A tyrosine on a loop stands out in this site on the BFN domain-containing protein from Thermoproteus: three side chains of the starting minibinder meet it. The binder, 63 residues long, lays two helices across the target's strands and adjoining loops. All structures and binding outcomes here come from computation, not measurement.

Target: MESSPSRGSEEPLLSIVTSPYVKSITLIKGGKAFLLQYYPGSRDIYAAVVAKGREERIDDEGVVKAARALTKLMRFIGKAVKSRYYSFTGTIKAEGEALVFKPYISPTSTAVVAIRGNRIVVEVPNVLKKRLEARVDVAAAIRYILRRLNST

Starting binder: MSEVSKEFAKKDIQILKKLKAKLEEAKAKGENSEEAEADYNFTKSMFQRNLDIRRAFLNLEER

Here is the predicted structure of the unmutated complex.
Amino acid sequence: MESSPSRGSEEPLLSIVTSPYVKSITLIKGGKAFLLQYYPGSRDIYAAVVAKGREERIDDEGVVKAARALTKLMRFIGKAVKSRYYSFTGTIKAEGEALVFKPYISPTSTAVVAIRGNRIVVEVPNVLKKRLEARVDVAAAIRYILRRLNST
Amino acid sequence: MSEVSKEFAKKDIQILKKLKAKLEEAKAKGENSEEAEADYNFTKSMFQRNLDIRRAFLNLEER
Repeated sequence: MESSPSRGSEEPLLSIVTSPYVKSITLIKGGKAFLLQYYPGSRDIYAAVVAKGREERIDDEGVVKAARALTKLMRFIGKAVKSRYYSFTGTIKAEGEALVFKPYISPTSTAVVAIRGNRIVVEVPNVLKKRLEARVDVAAAIRYILRRLNST
Repeated sequence: MSEVSKEFAKKDIQILKKLKAKLEEAKAKGENSEEAEADYNFTKSMFQRNLDIRRAFLNLEER
């Protein structure tokens, strides 16, 4: 009931970086970062939370599921904006049942990526809008990463 | 630096060494090296960025 005082940069920052050799997710909030790197060649997964001079590895089944779901998200975004290699960073926040990711896809252009469960919509205003229904719950993967970031 | 951080860095270095070798081989043979150079440069930038993020958060404890 009682409203909280305003908080600085409370919206998490999500960075997704993809190449044929490694796929990287970084989620930053509250002085902590969740780092995930997936190496397609070896299928190795590195995942950890880094904060206040510490690094704590995370290697449970949820990480594997999250890596798979986020790989599908990254591939779809790349297909939608026709980029083979990219590094996209922006805020991500809940808007109702959706998670809305607003990455800069160039120095002057922002996309809107709306994620409802397994449904993904990528829009670049006045340029394109593309939809995918993935076979996995992508929103749950991001919420899992947020939970691990908050609790670690 | 934790054991996990060291494992992470070693994998990145191995990938970069392979990409650099492919770029240098293409140049030595006089072949088109534009794609190999783009692969190397992008991947190097990506790993450096990830390293910078990790260092920034690890160093928060200093103050």

That tyrosine is target Y39. Target residues are always labelled as such, and all others are the binder's. Each variant is built on and compared with the baseline, the best design so far.

## Variant 1

S5 hydrogen-bonds to target E55, and N50 to target S24. How do S to A at position 5 and N to L at position 50 affect the thermodynamic favourability of binding?

Prediction: It is essentially unaffected, and the baseline stays. A5 rests against target Y46, and L50 against target S24 and Q37, perhaps offsetting the lost hydrogen bonds.

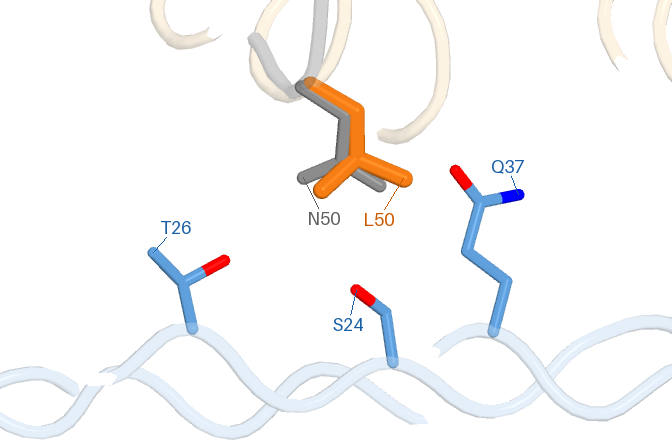
N to L at position 50, with the old side chain gray, the new one orange, and target S24, T26 and Q37 blue. Here and below, any dashes link polar atoms that lie close in one sampled model; only those that persist from model to model count as bonds in the text.

## Variant 2

Binder R54 touches target L35 and salt-bridges to target E55; L58 lies against target V50 and R54. Do R to S at position 54 and L to F at position 58 disrupt association?

Prediction: No, association is about the same, and neither is kept. S54 loses the salt bridge, while F58 adds packing against target G53, which may compensate.

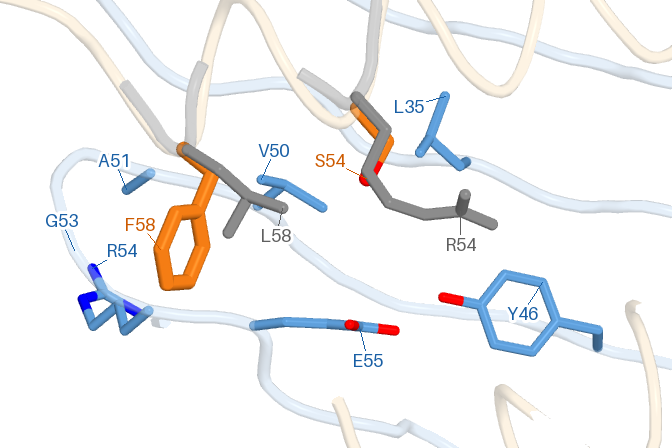
R to S at position 54 and L to F at position 58, near target L35, G53 and E55.

## Variant 3

V4 contacts target Y46, E55 and R57, and S5 bonds to target E55. Is it favourable to combine V to A at position 4 with S to A at position 5?

Prediction: Yes, favourable, and this becomes the baseline. The alanines touch little, but F8 gains target Y39, D44 and I45. Smaller side chains may let the first helix seat that ring better.

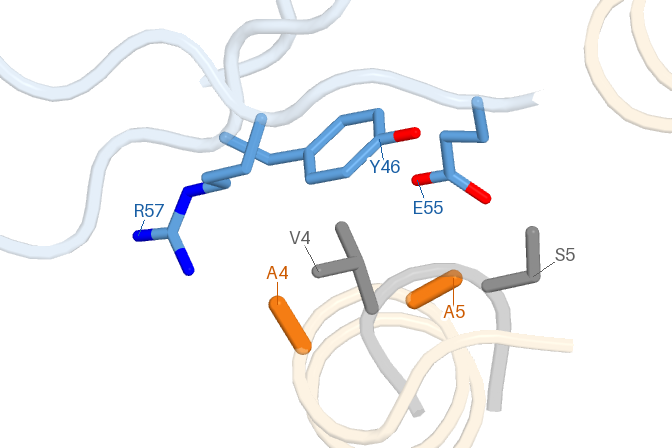
V to A at position 4 and S to A at position 5, near target Y46, E55 and R57.

## Variant 4

D12 hydrogen-bonds to target Q37 and Y39, while E62 grazes target K52. Do D to S at position 12 and E to K at position 62 give better affinity than the baseline?

Prediction: No, far poorer affinity. The binder cannot be placed reliably, so its new contacts are unknown. Serine may be too short to replace aspartate's bonds.

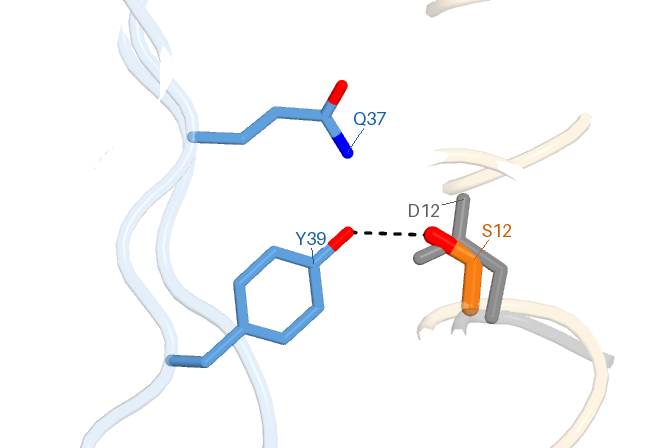
D to S at position 12, beside target Q37 and Y39.

## Variant 5

A4 touches target R57. L58 contacts target V50, R54 and E55, and its backbone bonds to target G53. Would binding be better or worse after A to H at position 4 and L to V at position 58?

Prediction: Worse, apparently. H4 adds a hydrogen bond to target R57, but V58 loses the backbone bond. Valine, branched close to the backbone, may fit this helix end poorly.

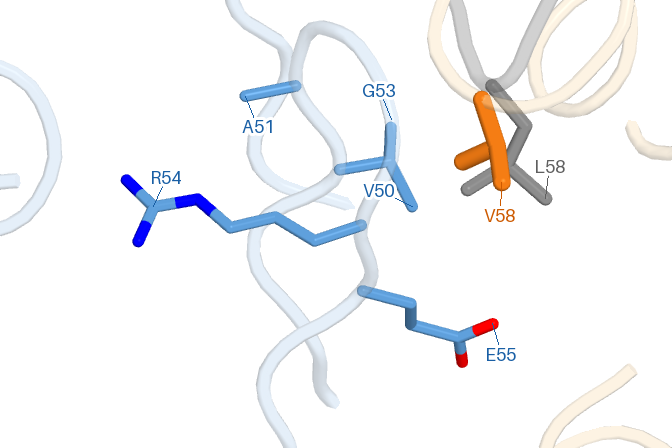
L to V at position 58, near target V50, G53 and R54.

## Variant 6

F8 nestles among target Y39, D44, I45 and Y46, and L19 meets target Y21. Do F to Q at position 8 and L to A at position 19 reduce affinity?

Prediction: Yes, they reduce it. A19 still reaches target Y21. Q8 hydrogen-bonds to target Y39 but leaves target D44 and I45, probably a poor trade for the ring's broad surface.

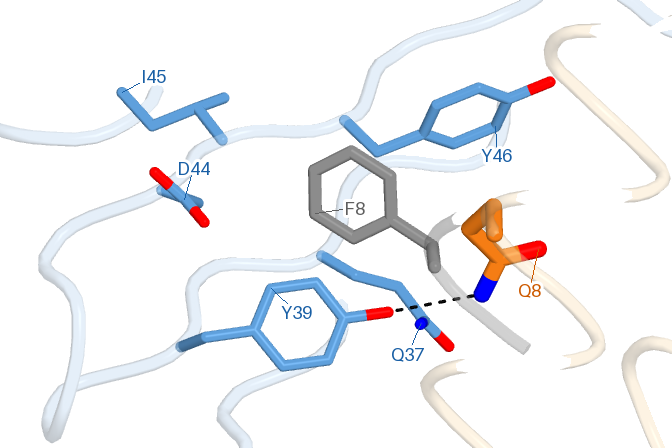
F to Q at position 8, among target Y39, D44, I45 and Y46.

## Variant 7

S2 hydrogen-bonds to target E55, and K11 forms a salt bridge with target D44. How does the favourability of binding respond to S to R at position 2 and K to I at position 11?

Prediction: It goes down sharply. R2 finds no lasting partner. I11 still touches target Y39 and D44 but cannot pair with the aspartate's charge, a likely cost.

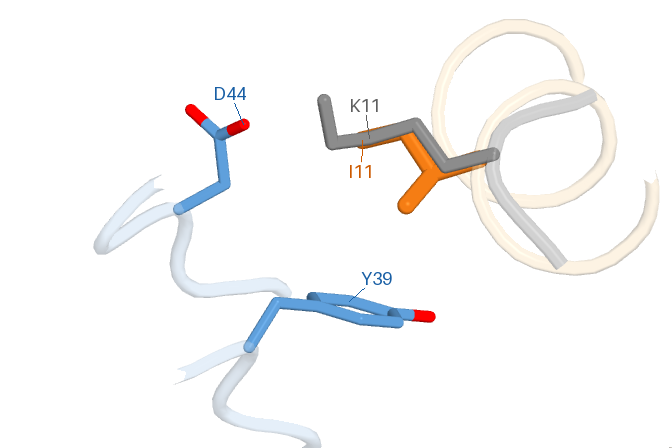
K to I at position 11, beside target Y39 and D44.

## Variant 8

M46 covers target V17 and V22, and L58 lies against target V50, R54 and E55. Do M to R at position 46 and L to E at position 58 disrupt association?

Prediction: Yes, severely. No trustworthy bound arrangement emerges, so the cause is uncertain. Both substitutions bring charge toward valines, where shedding water would be costly.

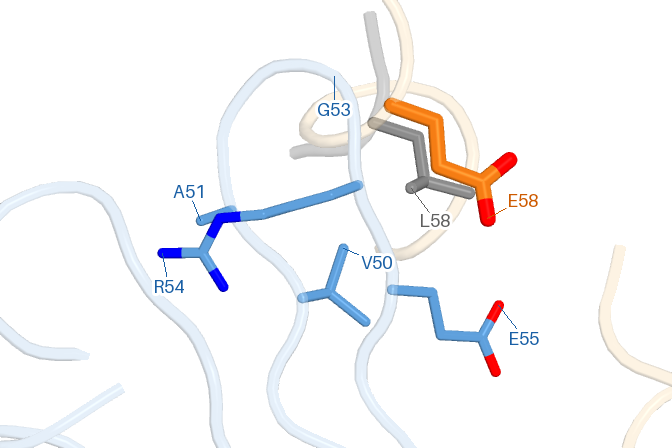
L to E at position 58, near target V50, R54 and E55.

## Variant 9

F8 sits by target Y39, D44, I45 and Y46, while F57 spans target I28, G31, K32, A33 and V50. Are F to A at position 8 and F to I at position 57 favourable together?

Prediction: No, unfavourable. A8 retains only target Y46, and I57 loses target I28 and K32. Both smaller side chains probably leave useful surface uncovered.

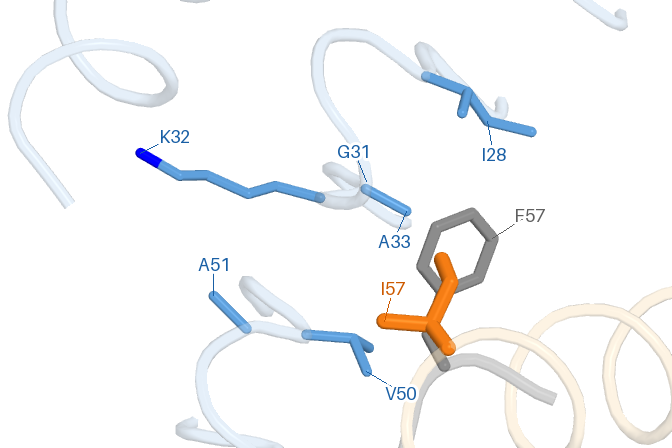
F to I at position 57, among target I28, G31, A33 and V50.

## Variant 10

M46 rests on target V17 and V22, and L58 on target V50, R54 and E55. Do M to H at position 46 and L to Y at position 58 improve on the baseline's affinity?

Prediction: Yes, far better affinity, and both carry forward. H46 keeps the valine contacts and adds a hydrogen bond to target Q37. Y58 lies against target G53 and R54, with its backbone bond intact. Either the new bond or the ring packing could explain the gain.

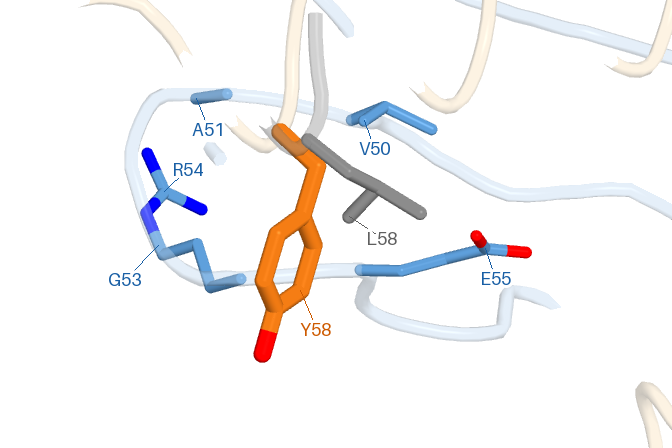
L to Y at position 58, near target V50, G53 and R54.

## Variant 11

D12 bonds to target Q37 and Y39, and F42 contacts target V17, S19, Y85, Y86 and S87. Would the binder bind better or worse after D to E at position 12 and F to A at position 42?

Prediction: Much worse. E12 only brushes its partners, A42 keeps just target Y85, and H46 loses its bond to target Q37. Lost aromatic packing and broken hydrogen bonds may both contribute.

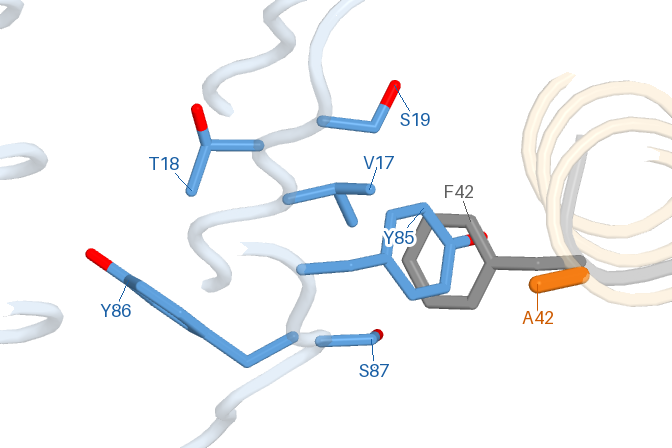
F to A at position 42, among target V17, S19, Y85 and Y86.

## Variant 12

R49 hydrogen-bonds to target S15, and L60, in the closing loop, touches target G31 and K52. Do R to H at position 49 and L to Q at position 60 reduce affinity?

Prediction: No, they leave it about as is, and the baseline stays. H49 has no stable contact, while Q60 bonds to the backbone of target G31. These bonds may be minor, or may cancel.

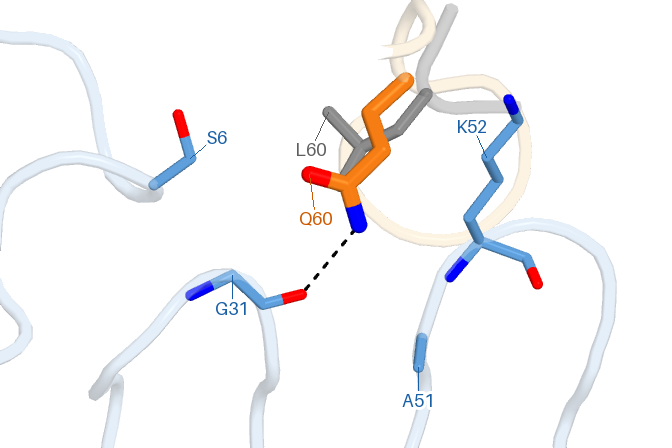
L to Q at position 60, near target G31 and K52.

## Variant 13

H46 touches target V17 and V22 and bonds to target Q37; F47 contacts target V22 and Q37. What happens to the favourability of binding with H to F at position 46 and F to M at position 47?

Prediction: It falls steeply. F46 covers the same valines but cannot hydrogen-bond, and M47 keeps only target V22. Both lose target Q37, which suggests that this glutamine matters.

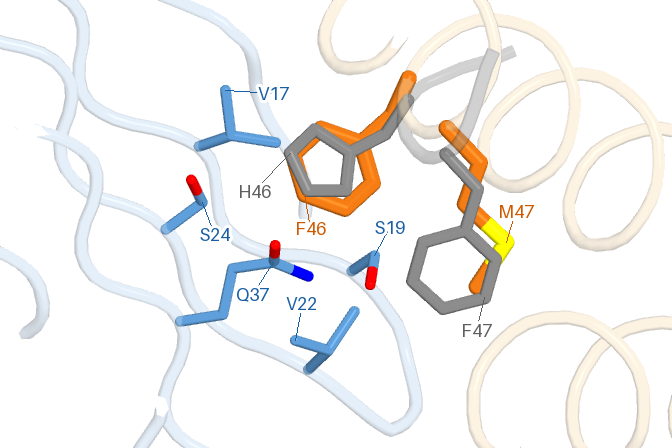
H to F at position 46 and F to M at position 47, near target V17, V22 and Q37.

## Variant 14

L19 leans on target Y21, and F47 on target V22 and Q37. Is association disrupted by L to Q at position 19 and F to L at position 47?

Prediction: Yes, it is disrupted. Q19 still meets target Y21, but L47 loses target V22 and only skims target Q37. Leucine may lack the necessary reach.

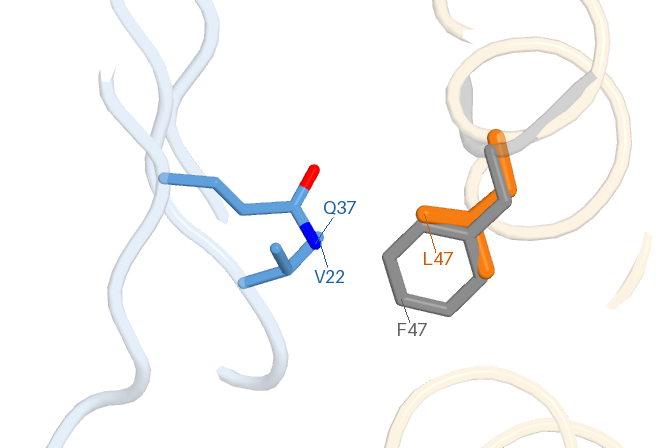
F to L at position 47, beside target V22 and Q37.

## Variant 15

F8 contacts target Y39, D44, I45 and Y46, and F47 meets target V22 and Q37. Would F to R at position 8 with F to I at position 47 be a favourable change?

Prediction: No, highly unfavourable. R8 bonds to target Q37 and E55, but I47 disengages and D39 loses its hydrogen bonds. The new polar contacts apparently cannot replace the two rings.

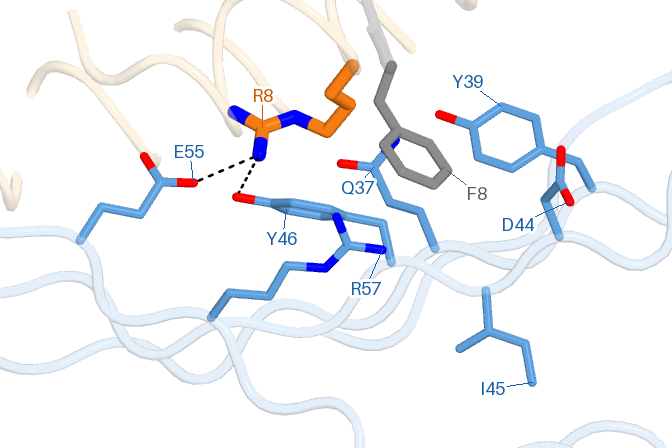
F to R at position 8, near target Q37, Y46 and E55.

## Variant 16

F47 touches target V22 and Q37, while binder R54 contacts target L35 and Y46 and pairs with target E55. Do F to A at position 47 and R to M at position 54 give better affinity?

Prediction: No, poorer affinity. A47 falls out of contact, and M54 rests on target L35 and V50. Variant 2 tolerates losing the same salt bridge, so the missing ring is the likelier cause.

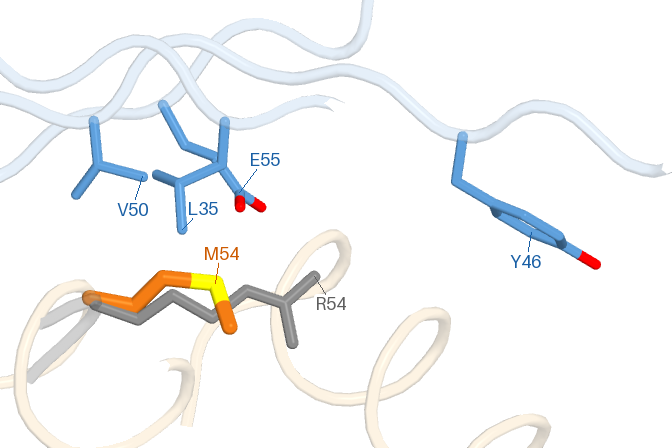
R to M at position 54, among target L35, Y46, V50 and E55.

## Variant 17

D39 hydrogen-bonds to target Y21 and Y85, and F57 occupies the patch around target I28, A33 and V50. Is binding better or worse after D to N at position 39 and F to Y at position 57?

Prediction: Neither, it should be similar, so the baseline stays. N39 touches both tyrosines and still bonds to target Y85, while Y57 preserves the ring's contacts. Keeping the shapes seems sufficient.

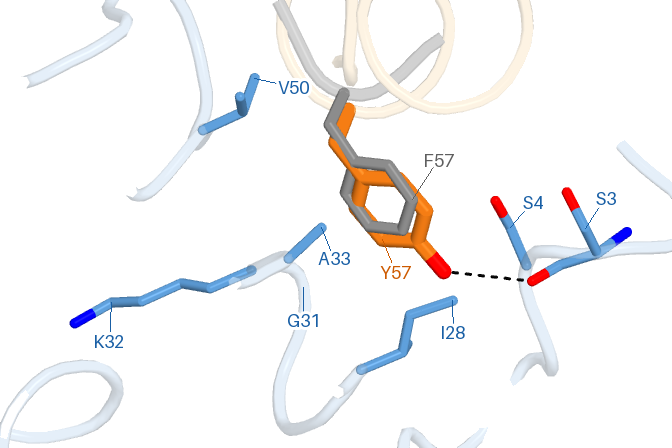
F to Y at position 57, among target I28, G31, A33 and V50.

## Variant 18

D39 bonds to target Y21 and Y85, and N50 now bonds to target Q37. Do D to M at position 39 and N to L at position 50 reduce affinity?

Prediction: No, they raise it, and this becomes the baseline. M39 fits against target P20, Y21 and Y85, K22 gains a bond to target Y21, and L50 makes only glancing contact. Flexible, nonpolar methionine plausibly suits these rings, though its effect is not isolated.

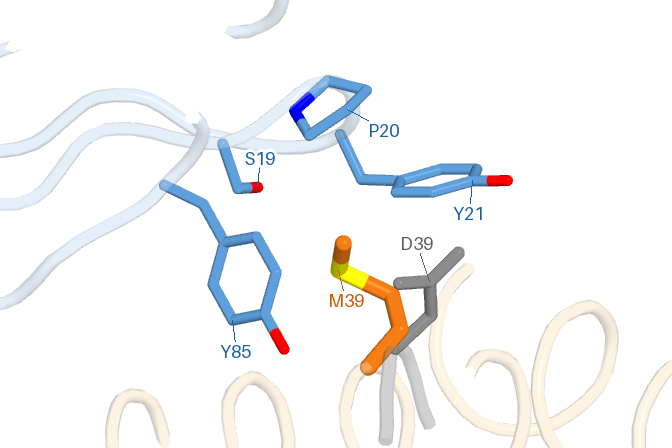
D to M at position 39, beside target P20, Y21 and Y85.

## Variant 19

M39 contacts target P20, Y21 and Y85, and Y58 lies on target G53 and R54. How do M to D at position 39 and Y to K at position 58 affect the favourability of binding?

Prediction: It goes down. D39 recovers its hydrogen bonds but leaves target P20, and K58 loses the backbone bond, scarcely reaching target G53. Reduced packing at either position could be responsible.

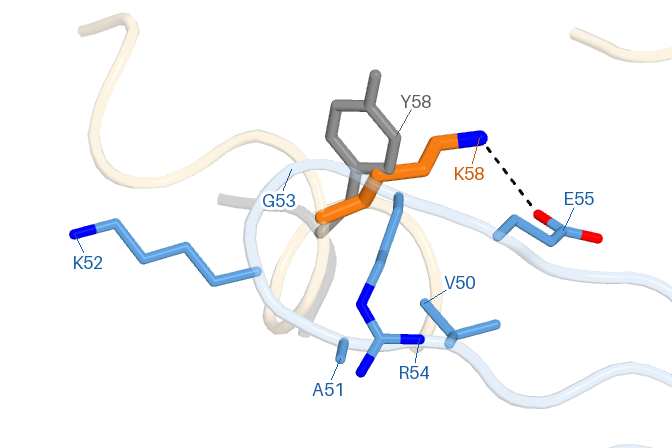
Y to K at position 58, near target G53, R54 and E55.

## What this target wants

The best design is variant 18, which combines the substitutions of variants 3, 10 and 18. It is predicted to bind far better than the starting binder, with a confidently modelled interface.

Final binder: MSEAAKEFAKKDIQILKKLKAKLEEAKAKGENSEEAEAMYNFTKSHFQRLLDIRRAFYNLEER

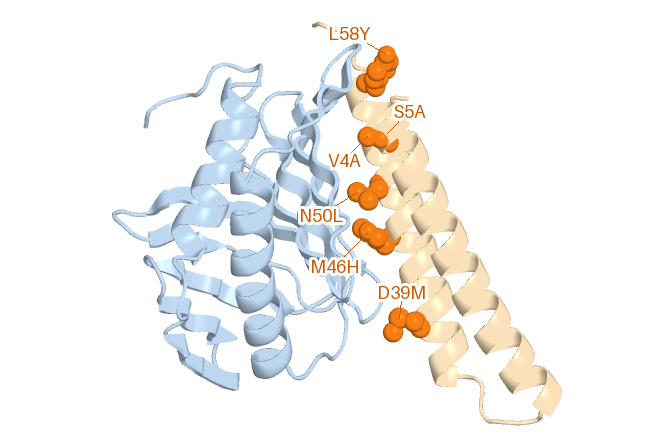
The final complex, with the target pale blue, the binder pale orange, and side chains that differ from the start as orange spheres.

Because the substitutions come in pairs, the role of any single position is an inference. The predictions favour an interface carried by aromatic rings: F8 beside target Y39 and Y46, F42 against target V17 and Y85, F47 on target V22, and phenylalanine or tyrosine at position 57 near target I28 and V50. They also favour tyrosine at position 58, with its backbone bonded to target G53, methionine at position 39, and small side chains at positions 4 and 5.

The favoured polar contacts are specific: K11 pairs with target D44, D12 bonds to target Q37 and Y39, and H46 reaches target Q37 while covering the valines. Positions 49, 54 and 60 appear more tolerant. The predictions argue against shrinking the aromatic side chains, altering that polar trio, or placing charge at positions 8, 46 or 58. A new hydrogen bond is not expected to repay the loss of a well-seated ring.